# A nanobody against YtxJ, mutation by mutation

The starting design is a 113-residue nanobody (VHH), modelled against a helix, a loop and a strand of the bacillithiol system redox-active protein YtxJ from Flavobacteriales. All structures and binding effects described here come from computation rather than experiment.

Target sequence, possibly one domain of the protein: MENWRTLNTIEGIDAIIEASNHKPQIIFKHSTTCGISANAHHKLENDFSELEGKVDFYYLDLLANRPISNAVADKTGVLHQSPQIILLKNGEVAYTVTHLAINPTKIAEHL

Starting nanobody: DVQLQASGGGSVQAGGSLRLSCVASQNVSGFNNVGWYRQVPGSQRERVALIAINEIEYAGSVEGRFTISRDNAKNSIYLQMNNLKPEDSAVYYCRALTNEAYWGQGTQVTVSS

Computed backbone of the complex, before any changes:
Amino acid sequence: MENWRTLNTIEGIDAIIEASNHKPQIIFKHSTTCGISANAHHKLENDFSELEGKVDFYYLDLLANRPISNAVADKTGVLHQSPQIILLKNGEVAYTVTHLAINPTKIAEHL
Amino acid sequence: DVQLQASGGGSVQAGGSLRLSCVASQNVSGFNNVGWYRQVPGSQRERVALIAINEIEYAGSVEGRFTISRDNAKNSIYLQMNNLKPEDSAVYYCRALTNEAYWGQGTQVTVSS
């Protein structure tokens, strides 16, 4: 997705948390070897218009970025899952959802 | 929906102590995190203390003076505040994160010099 940003640094996590004070931020944890992750990726691609222009959306490739994924869990206080959506607003997690429950329309309801 | 009821606020002189309590309508052991936040009028709420899965975090301004704890049997979260300073005066809110964030109604803490 061309409008998805990539999260691949520890410093990027802090920047996302700070940016959430001005605009909602989403971290999407995804594993390329997982069918449930592929399903979540598909839903987010097909219905991304629900979020477009309203959030900064960050893709986190779990296989390539294990330390970053661990740091996200540590800094947000949210137990790691795959796939996982973490929505940040005002420096805090406002909503999180995992696996087959990931739904762009439901995410948009928390913006 | 989770309901949170915060209590224990009040007025105290600098150097004094207060203990805040927050009772949840559901078992708190299943939450992603629980914490205490504070807000002075006109400012954003700031995180004061957080219990996550395997760690507890404090704001630097309160570290060594405040202690957060959880009693799962009582569905309760506590904030012990020692050596209080006038700058600790604020409305204190408990917060719980399940899939969504829930906030208590707040309890006023006023510390006079």
């Amino acid at each position: 997705m061309e409008n998805w940003r990539t999260l691949n640094t520890i410093e990027g996590i802090d920047a996302i948390i700070e940016a959430s004070n001005h605009k909602p931020q989403i971290i999407f944890k995804h594993s390329t070897t997982c069918g449930i992750s592929a399903n979540a990726h598909h839903k987010l691609e097909n219905d991304f218009s629900e979020l477009e222009g309203k959030v900064d959306f960050y893709y986190l490739d779990l296989l390539a970025n294990r330390p970053i994924s661990n740091a996200v869990a540590d800094k947000t206080g949210v137990l790691h899952q795959s796939p996982q959506i973490i929505l940040l607003k005002n420096g805090e997690v406002a909503y999180t959802v995992t696996h087959l429950a990931i739904n762009p329309t439901k995410i948009a309801e928390h913006l | 929906d989770v309901q949170l009821q915060a209590s224990g606020g009040g007025s105290v002189q600098a150097g004094g102590s207060l203990r805040l309590s927050c009772v949840a309508s559901q078992n708190v052991s299943g939450f992603n995190n629980v914490g205490w936040y504070r807000q002075v009028p006109g400012s954003q709420r700031e995180r004061v203390a957080l219990i996550a899965i395997n760690e507890i975090e404090y704001a630097g301004s309160v570290e060594g003076r405040f202690t957060i704890s959880r009693d799962n049997a009582k569905n309760s979260i506590y904030l012990q505040m020692n050596n209080l300073k006038p700058e600790d005066s604020a409305v204190y809110y408990c917060r719980a994160l399940t899939n969504e964030a829930y906030w208590g109604q707040g309890t006023q803490v006023t510390v006079s010099s």

Residues are numbered sequentially along each chain, not by an antibody scheme.

The binder's CDR3 lies along the target strand. Its Asn99 and Ala101 pair backbone to backbone with the target's Thr96 and Ala94, and Arg95 hydrogen-bonds to the backbone of the target's Val93, against which Leu97 rests. Binder Glu100 leans on the target's Tyr95 and His110, hydrogen-bonding to the histidine. From the framework, Tyr37 makes a hydrogen bond and Arg47 a salt bridge with the target's Glu92.

In CDR1, Asn33 hydrogen-bonds to the backbone of the target's Thr76 and Gly77. In CDR2, Ala52 and Ile53 sit against the target's Gly77 and Leu79, and Glu55 lies near the target's Asp74. Each mutant is made from the running best and compared with it.

## CDR2 beside Asp74 and Leu79

What does E55Q, in CDR2, do to the starting design?

The mutant is predicted to bind more tightly and becomes the running best. Glu55 holds a negative charge close to the target's Asp74. Glutamine has nearly the same shape but is neutral, and it settles against Asp74 and hydrogen-bonds to its backbone. The gain probably comes from trading repulsion for a polar contact.

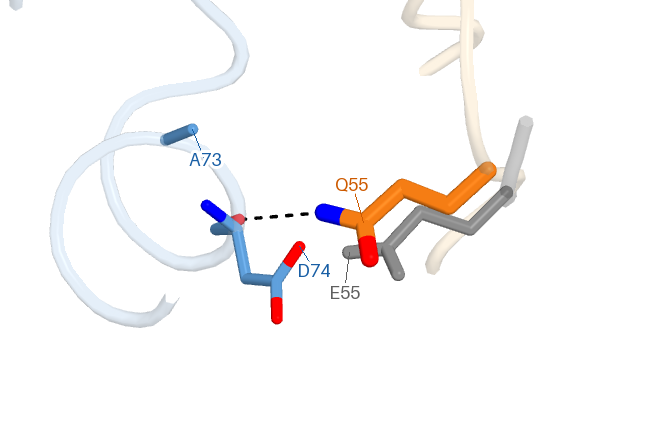
The E55Q site beside target Ala73 and Asp74, with the old side chain gray, the new one orange and the target's residues blue. Each close-up shows one of several predicted models, with close polar atoms joined by dashes; a bond that most other predictions lack is treated as absent in the text.

How does N54G, one position earlier, fare?

Computed binding stays about the same, and the mutation is not kept. Asn54 only grazes the target's Leu79, and glycine makes no lasting contact with the target. The asparagine side chain seems to contribute little.

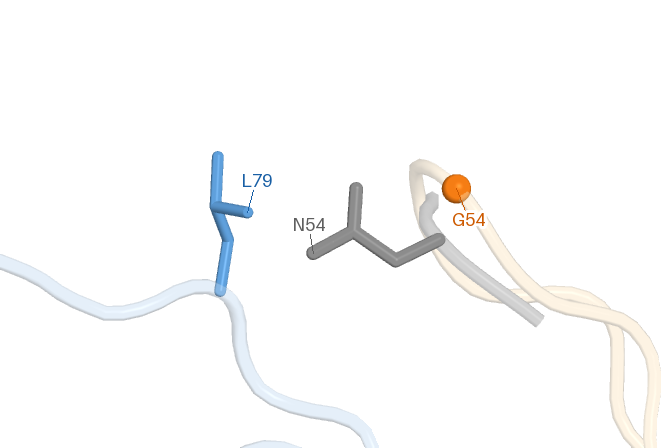
The N54G site with target Leu79.

What happens when I53P+N54D changes adjacent CDR2 residues?

The predicted effect is positive, and both mutations join the running best. Pro53 rests on the target's Leu79, as Ile53 does before it. Asp54 replaces a faint contact with Leu79 by a negative charge near the target's Asp74, which would ordinarily be a cost. The contacts therefore do not explain the gain. Proline may stiffen the loop in a useful shape, but neither mutation can be credited alone.

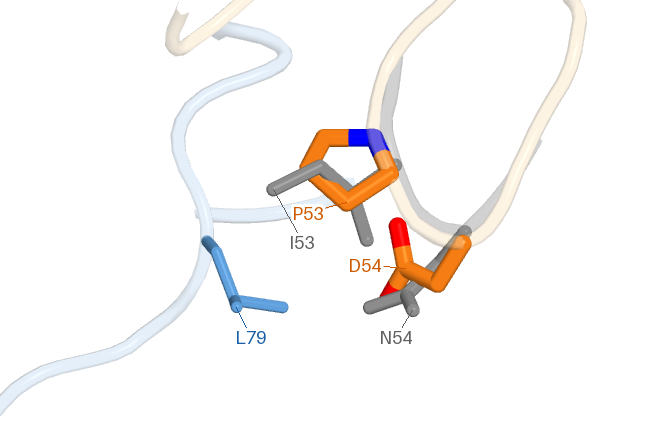
The I53P+N54D sites with target Leu79.

## CDR3 and CDR1 at the strand and loop

What is the effect of R95L+T98N, both in CDR3?

Computed binding goes down sharply, and the running best stands. Before the change, Arg95 hydrogen-bonds to the backbone of the target's Val93, while Thr98 only brushes the target's Thr96. The mutant cannot be placed reliably on the target, so its contacts are unknown. Leucine's side chain cannot form hydrogen bonds, which makes it the likelier cause, though this pair does not separate the effects.

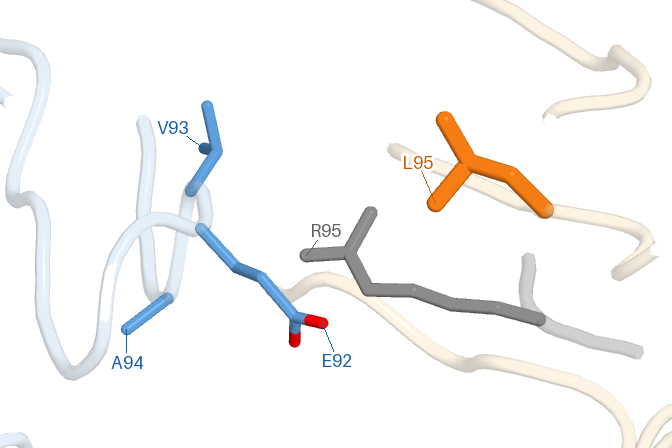
The R95L site with target Glu92, Val93 and Ala94.

How does the complex respond to N99F, further along CDR3?

This mutation is predicted to destabilize the complex greatly and is dropped. Asn99 pairs with the target's Thr96 through its main chain and also bonds to that residue's backbone through its side chain. Phe99 keeps the main-chain pairing and gains contact with the target's Tyr95, but loses the side-chain bond. Aromatic packing appears to be a poor substitute for an amide that satisfies the strand's exposed backbone.

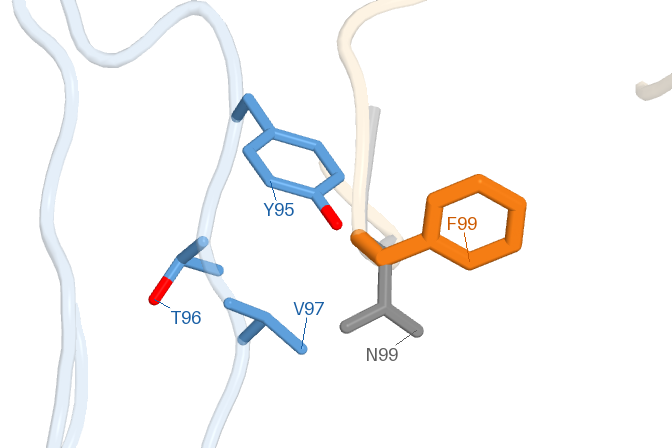
The N99F site with target Tyr95, Thr96 and Val97.

What follows from N33D+R95K, which pairs a CDR1 mutation with one in CDR3?

The mutant is predicted to bind far more weakly and is set aside. In the running best, Asn33 touches the target's Gly77 and bonds to the backbone of Thr76 and Gly77, while Arg95 bonds to the target's Val93 backbone. No dependable binding geometry emerges for the mutant. Aspartate lacks asparagine's hydrogen-bond donor, and lysine keeps arginine's charge without its reach or flat guanidinium group. Either change, or both, could be responsible.

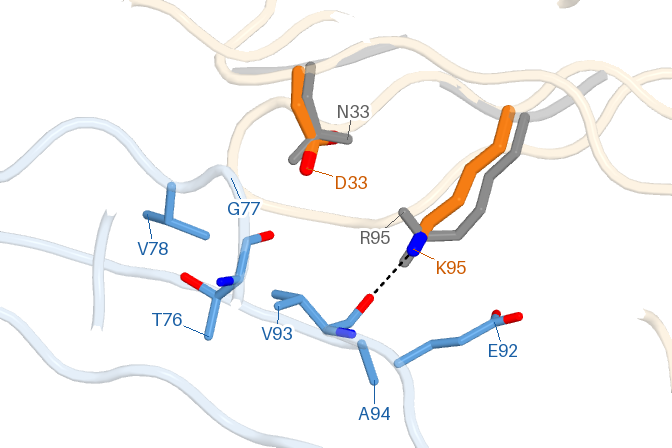
The N33D+R95K sites with target Thr76, Gly77, Val78, Glu92, Val93 and Ala94.

## Around the helix, the loop and His110

Where does E57N, in CDR2, leave the design?

It is computed to be favorable, and this mutant takes over as the running best. Both Glu57 and Asn57 make only glancing contact with the target's Asp74, but their neighbors adjust. Binder Asp54 now lies against the target's Leu79, and Gln55 moves its hydrogen bond from the backbone of the target's Asp74 to that of Ala73. Removing negative charge near Asp74 may let CDR2 settle more comfortably.

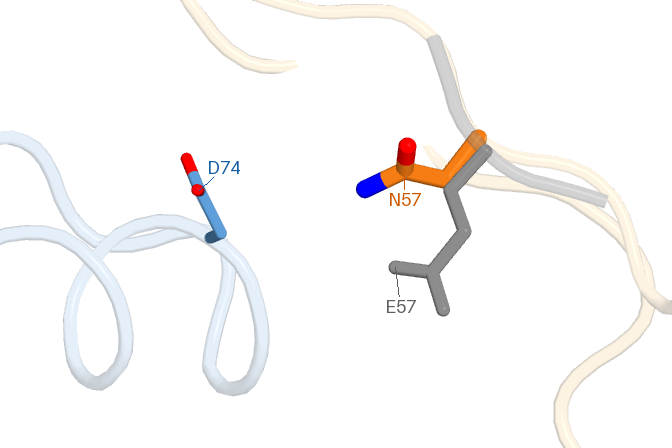
The E57N site with target Asp74.

What does lengthening a CDR1 side chain with N33Q do?

The predicted effect is strongly negative, so Asn33 stays. Asparagine bonds to the backbone of the target's Gly77. Glutamine keeps that bond, adds one to the target's Leu79 backbone and leans on Leu79, but the whole nanobody shifts. Binder Leu50 and Gln55 also come to touch Leu79, and Arg47 gains a salt bridge with the target's Asp74.

In exchange, binder Tyr37 loses its hydrogen bond and packing with the target's Glu92, and Arg47 loses a bond to the target's Lys75 backbone. The longer side chain seems to win local contacts at the expense of the overall fit.

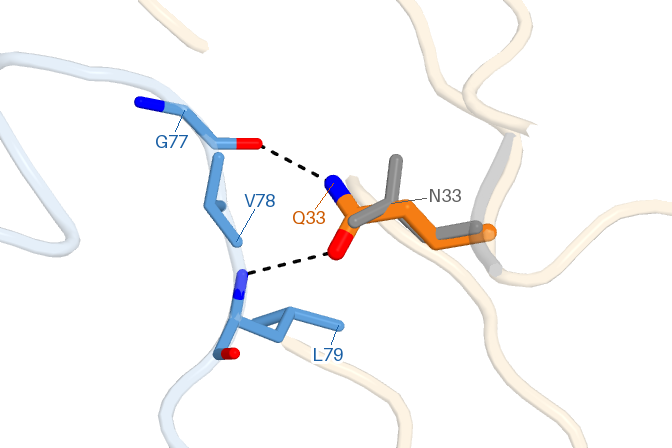
The N33Q site with target Gly77, Val78 and Leu79, with the old binder laid onto the new pose.

How does N32V+E100D, spanning CDR1 and CDR3, compare?

Computed binding is essentially unchanged, and neither mutation is carried forward. Asn32 skims the target's Gly77, Val78 and Thr96, whereas Val32 packs against Val78. The shorter Asp100 keeps the hydrogen bond to the target's His110 but loses glutamate's packing there. Binder Asn99 also gains contact with the target's Tyr95. Small gains and losses may cancel, or each mutation may matter little.

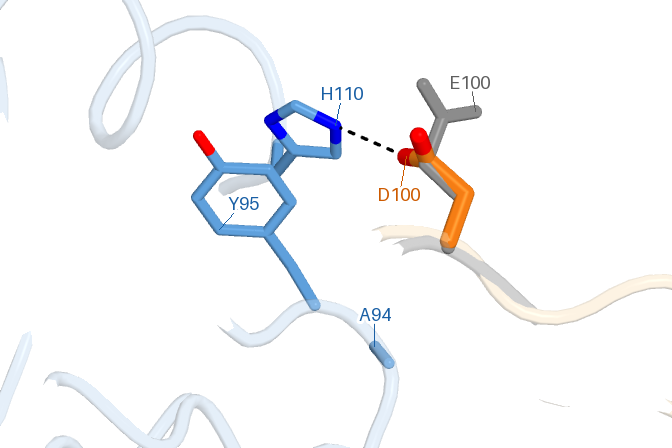
The E100D site with target Ala94, Tyr95 and His110.

## The surface around Val93

What comes of L97S, in the middle of CDR3?

Predicted binding falls steeply, and the mutant is rejected. Leu97 rests on the target's Val93, and with serine there the nanobody has no well-defined placement. A small polar side chain presumably cannot reproduce leucine's fit against this hydrophobic surface.

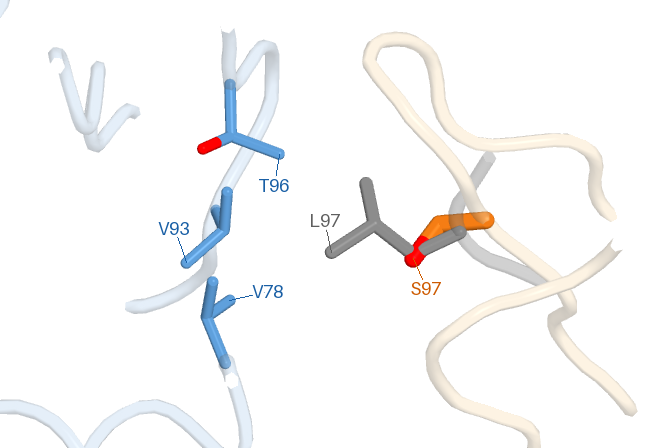
The L97S site with target Val78, Val93 and Thr96, with the mutant laid onto the earlier design's pose.

And what about L97I, at the same position?

It too is computed to be highly unfavorable, and Leu97 remains. Where leucine nestles against the target's Val93, isoleucine leaves the binding geometry uncertain. The two have the same size and similar hydrophobicity, but isoleucine branches at the carbon next to the backbone. Shape therefore seems to matter as well as a nonpolar surface.

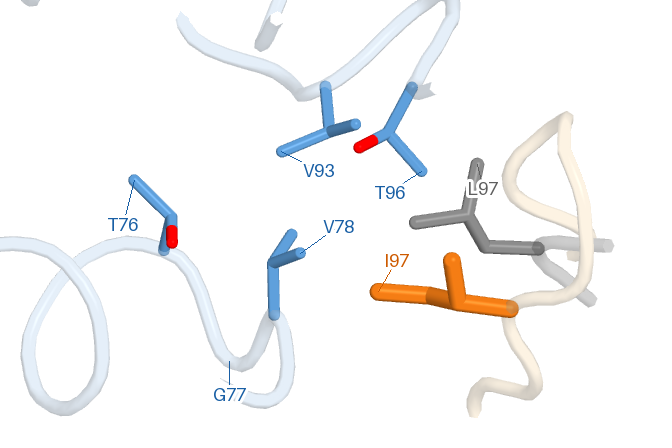
The L97I site with target Thr76, Gly77, Val78, Val93 and Thr96.

What does R95L do on its own?

It is predicted to destabilize the complex severely and is discarded. Leucine cannot make arginine's hydrogen bond to the target's Val93 backbone, and the mutant finds no convincing position on the target. R95L can thus cause a large loss without T98N, whose own effect remains unknown.

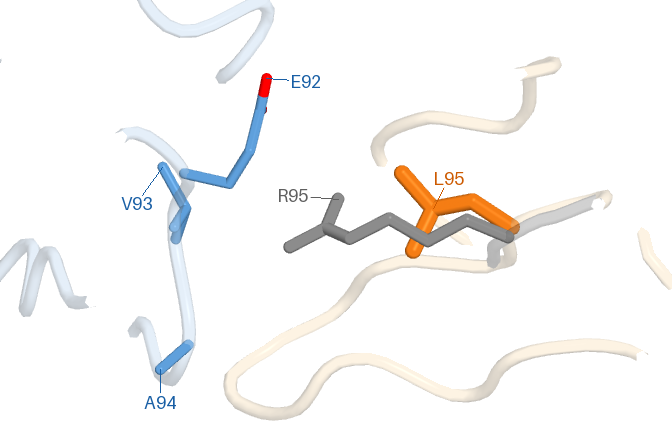
The R95L site with target Glu92, Val93 and Ala94, with the mutant laid onto the earlier design's pose.

How does the design take N33F+L97V, in CDR1 and CDR3?

Computed binding goes down by a wide margin, leaving the running best in place. The mutations remove Asn33, which bonds to the target's Gly77 backbone, and Leu97, which covers the target's Val93. The resulting complex is too uncertain to read contacts from. Phenylalanine is bulky and has no side-chain donor, while valine is short and branched like isoleucine. Both fit earlier losses at these positions, but their shares cannot be separated.

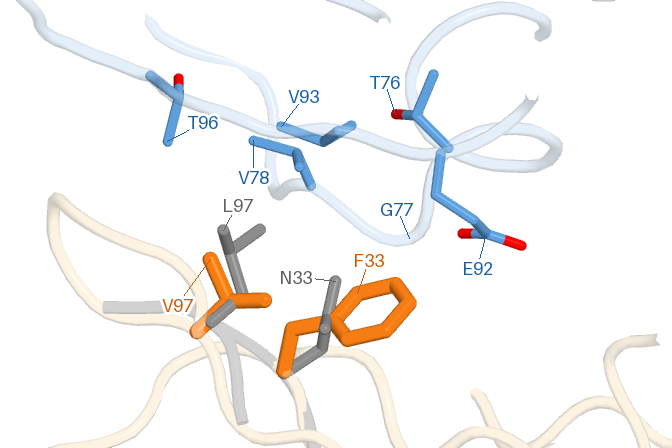
The N33F+L97V sites with target Thr76, Gly77, Val78, Glu92, Val93 and Thr96, with the mutant laid onto the earlier design's pose.

What happens with a neutral amide in CDR3, as in R95Q?

This mutant is predicted to bind much more weakly and is not kept. Arg95 reaches the backbone of the target's Val93, but Gln95 holds no consistent contact with the target. New packing between framework Gln44 and the target's Asn21 does not compensate. Polarity alone appears insufficient, and the site probably needs arginine's length and guanidinium group, perhaps helped by its positive charge near the target's Glu92.

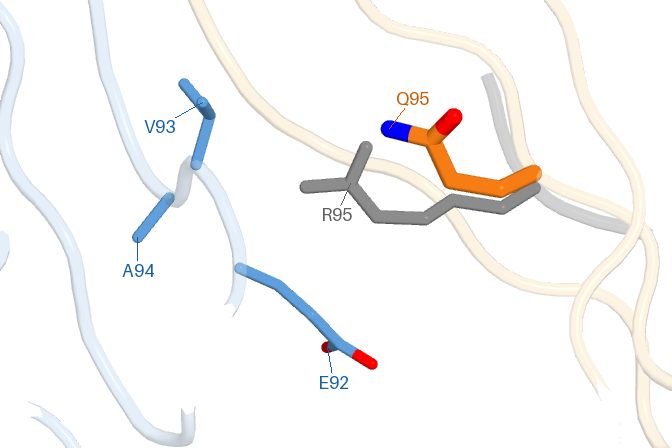
The R95Q site with target Glu92, Val93 and Ala94.

## Side chains facing Asp74 and His110

What does Q55E, which restores the starting residue, do in the current CDR2?

The reversal is computed to be unfavorable, so Gln55 stays. Glutamine bonds to the backbone of the target's Ala73 and rests on Asp74, whereas glutamate gives up both and brings like charge near Asp74. Binder Asp54 also loses its packing on the target's Leu79 and no longer sits close to Asp74. Taken with E55Q, this suggests that the neutral amide suits position 55 in either version of the loop.

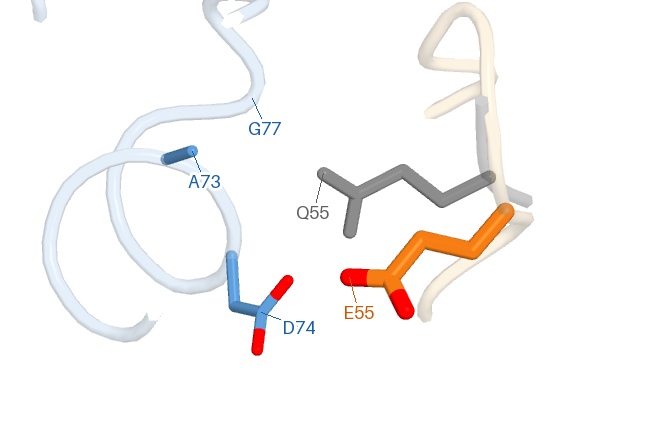
The Q55E site with target Ala73, Asp74 and Gly77.

How does E100M, in CDR3, affect the complex?

Its predicted effect is negative, and Glu100 is retained. Methionine still lies against the target's His110 but loses glutamate's hydrogen bond to it. Elsewhere, binder Asn33 gains a bond to the target's Thr76 backbone, while Gln55 and the Asn99 side chain lose theirs to the backbone of the target's Ala73 and Thr96. Since aspartate keeps the His110 bond in a mutant with little net change, that bond may matter more than the packing.

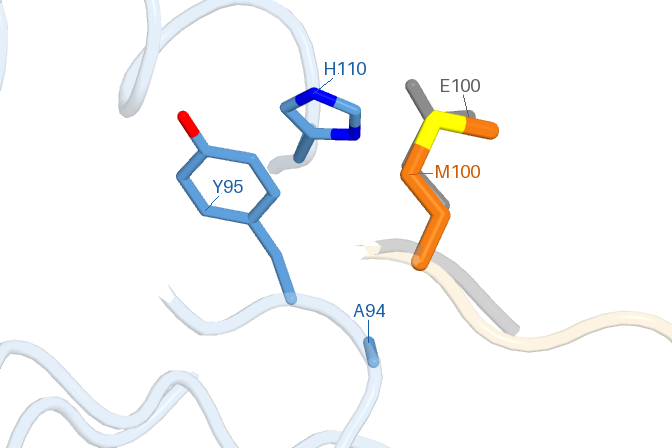
The E100M site with target Ala94, Tyr95 and His110.

## The whole interface

The best design overall carries I53P+N54D+E55Q+E57N, all in CDR2. It is predicted to bind far more tightly than the starting design, and its interface is modelled with confidence.

Final nanobody: DVQLQASGGGSVQAGGSLRLSCVASQNVSGFNNVGWYRQVPGSQRERVALIAPDQINYAGSVEGRFTISRDNAKNSIYLQMNNLKPEDSAVYYCRALTNEAYWGQGTQVTVSS

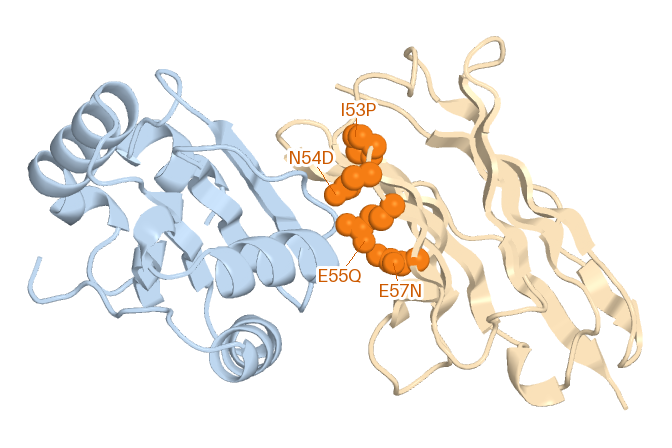
The whole final complex, with the target pale blue, the binder pale orange and the side chains that differ from the start as orange spheres.

The predictions favor a binder whose CDR3 pairs with the target strand at Ala94 and Thr96. Along it, they favor arginine at binder position 95 to reach the target's Val93 backbone, leucine at 97 to fit against Val93, and asparagine at 99 to bond to the Thr96 backbone. Position 100 appears to need a hydrogen-bonding partner for the target's His110, such as glutamate or possibly aspartate. At position 33, a short amide suits the target's Gly77 backbone. Framework Tyr37 and Arg47 hold the target's Glu92, and Gln44 bonds to the target's Asn21, though none of these is tested by mutation.

Near the target's Asp74, the predictions favor neutral amides at binder positions 55 and 57. Pro53 and Asp54 are favored as a pair, so acidic residues are not ruled out everywhere in CDR2. The choices to avoid are glutamate at 55 or 57, a longer side chain at 33, shorter ones at 95, nonpolar replacements at 99 or 100, and even a close relative of leucine at 97.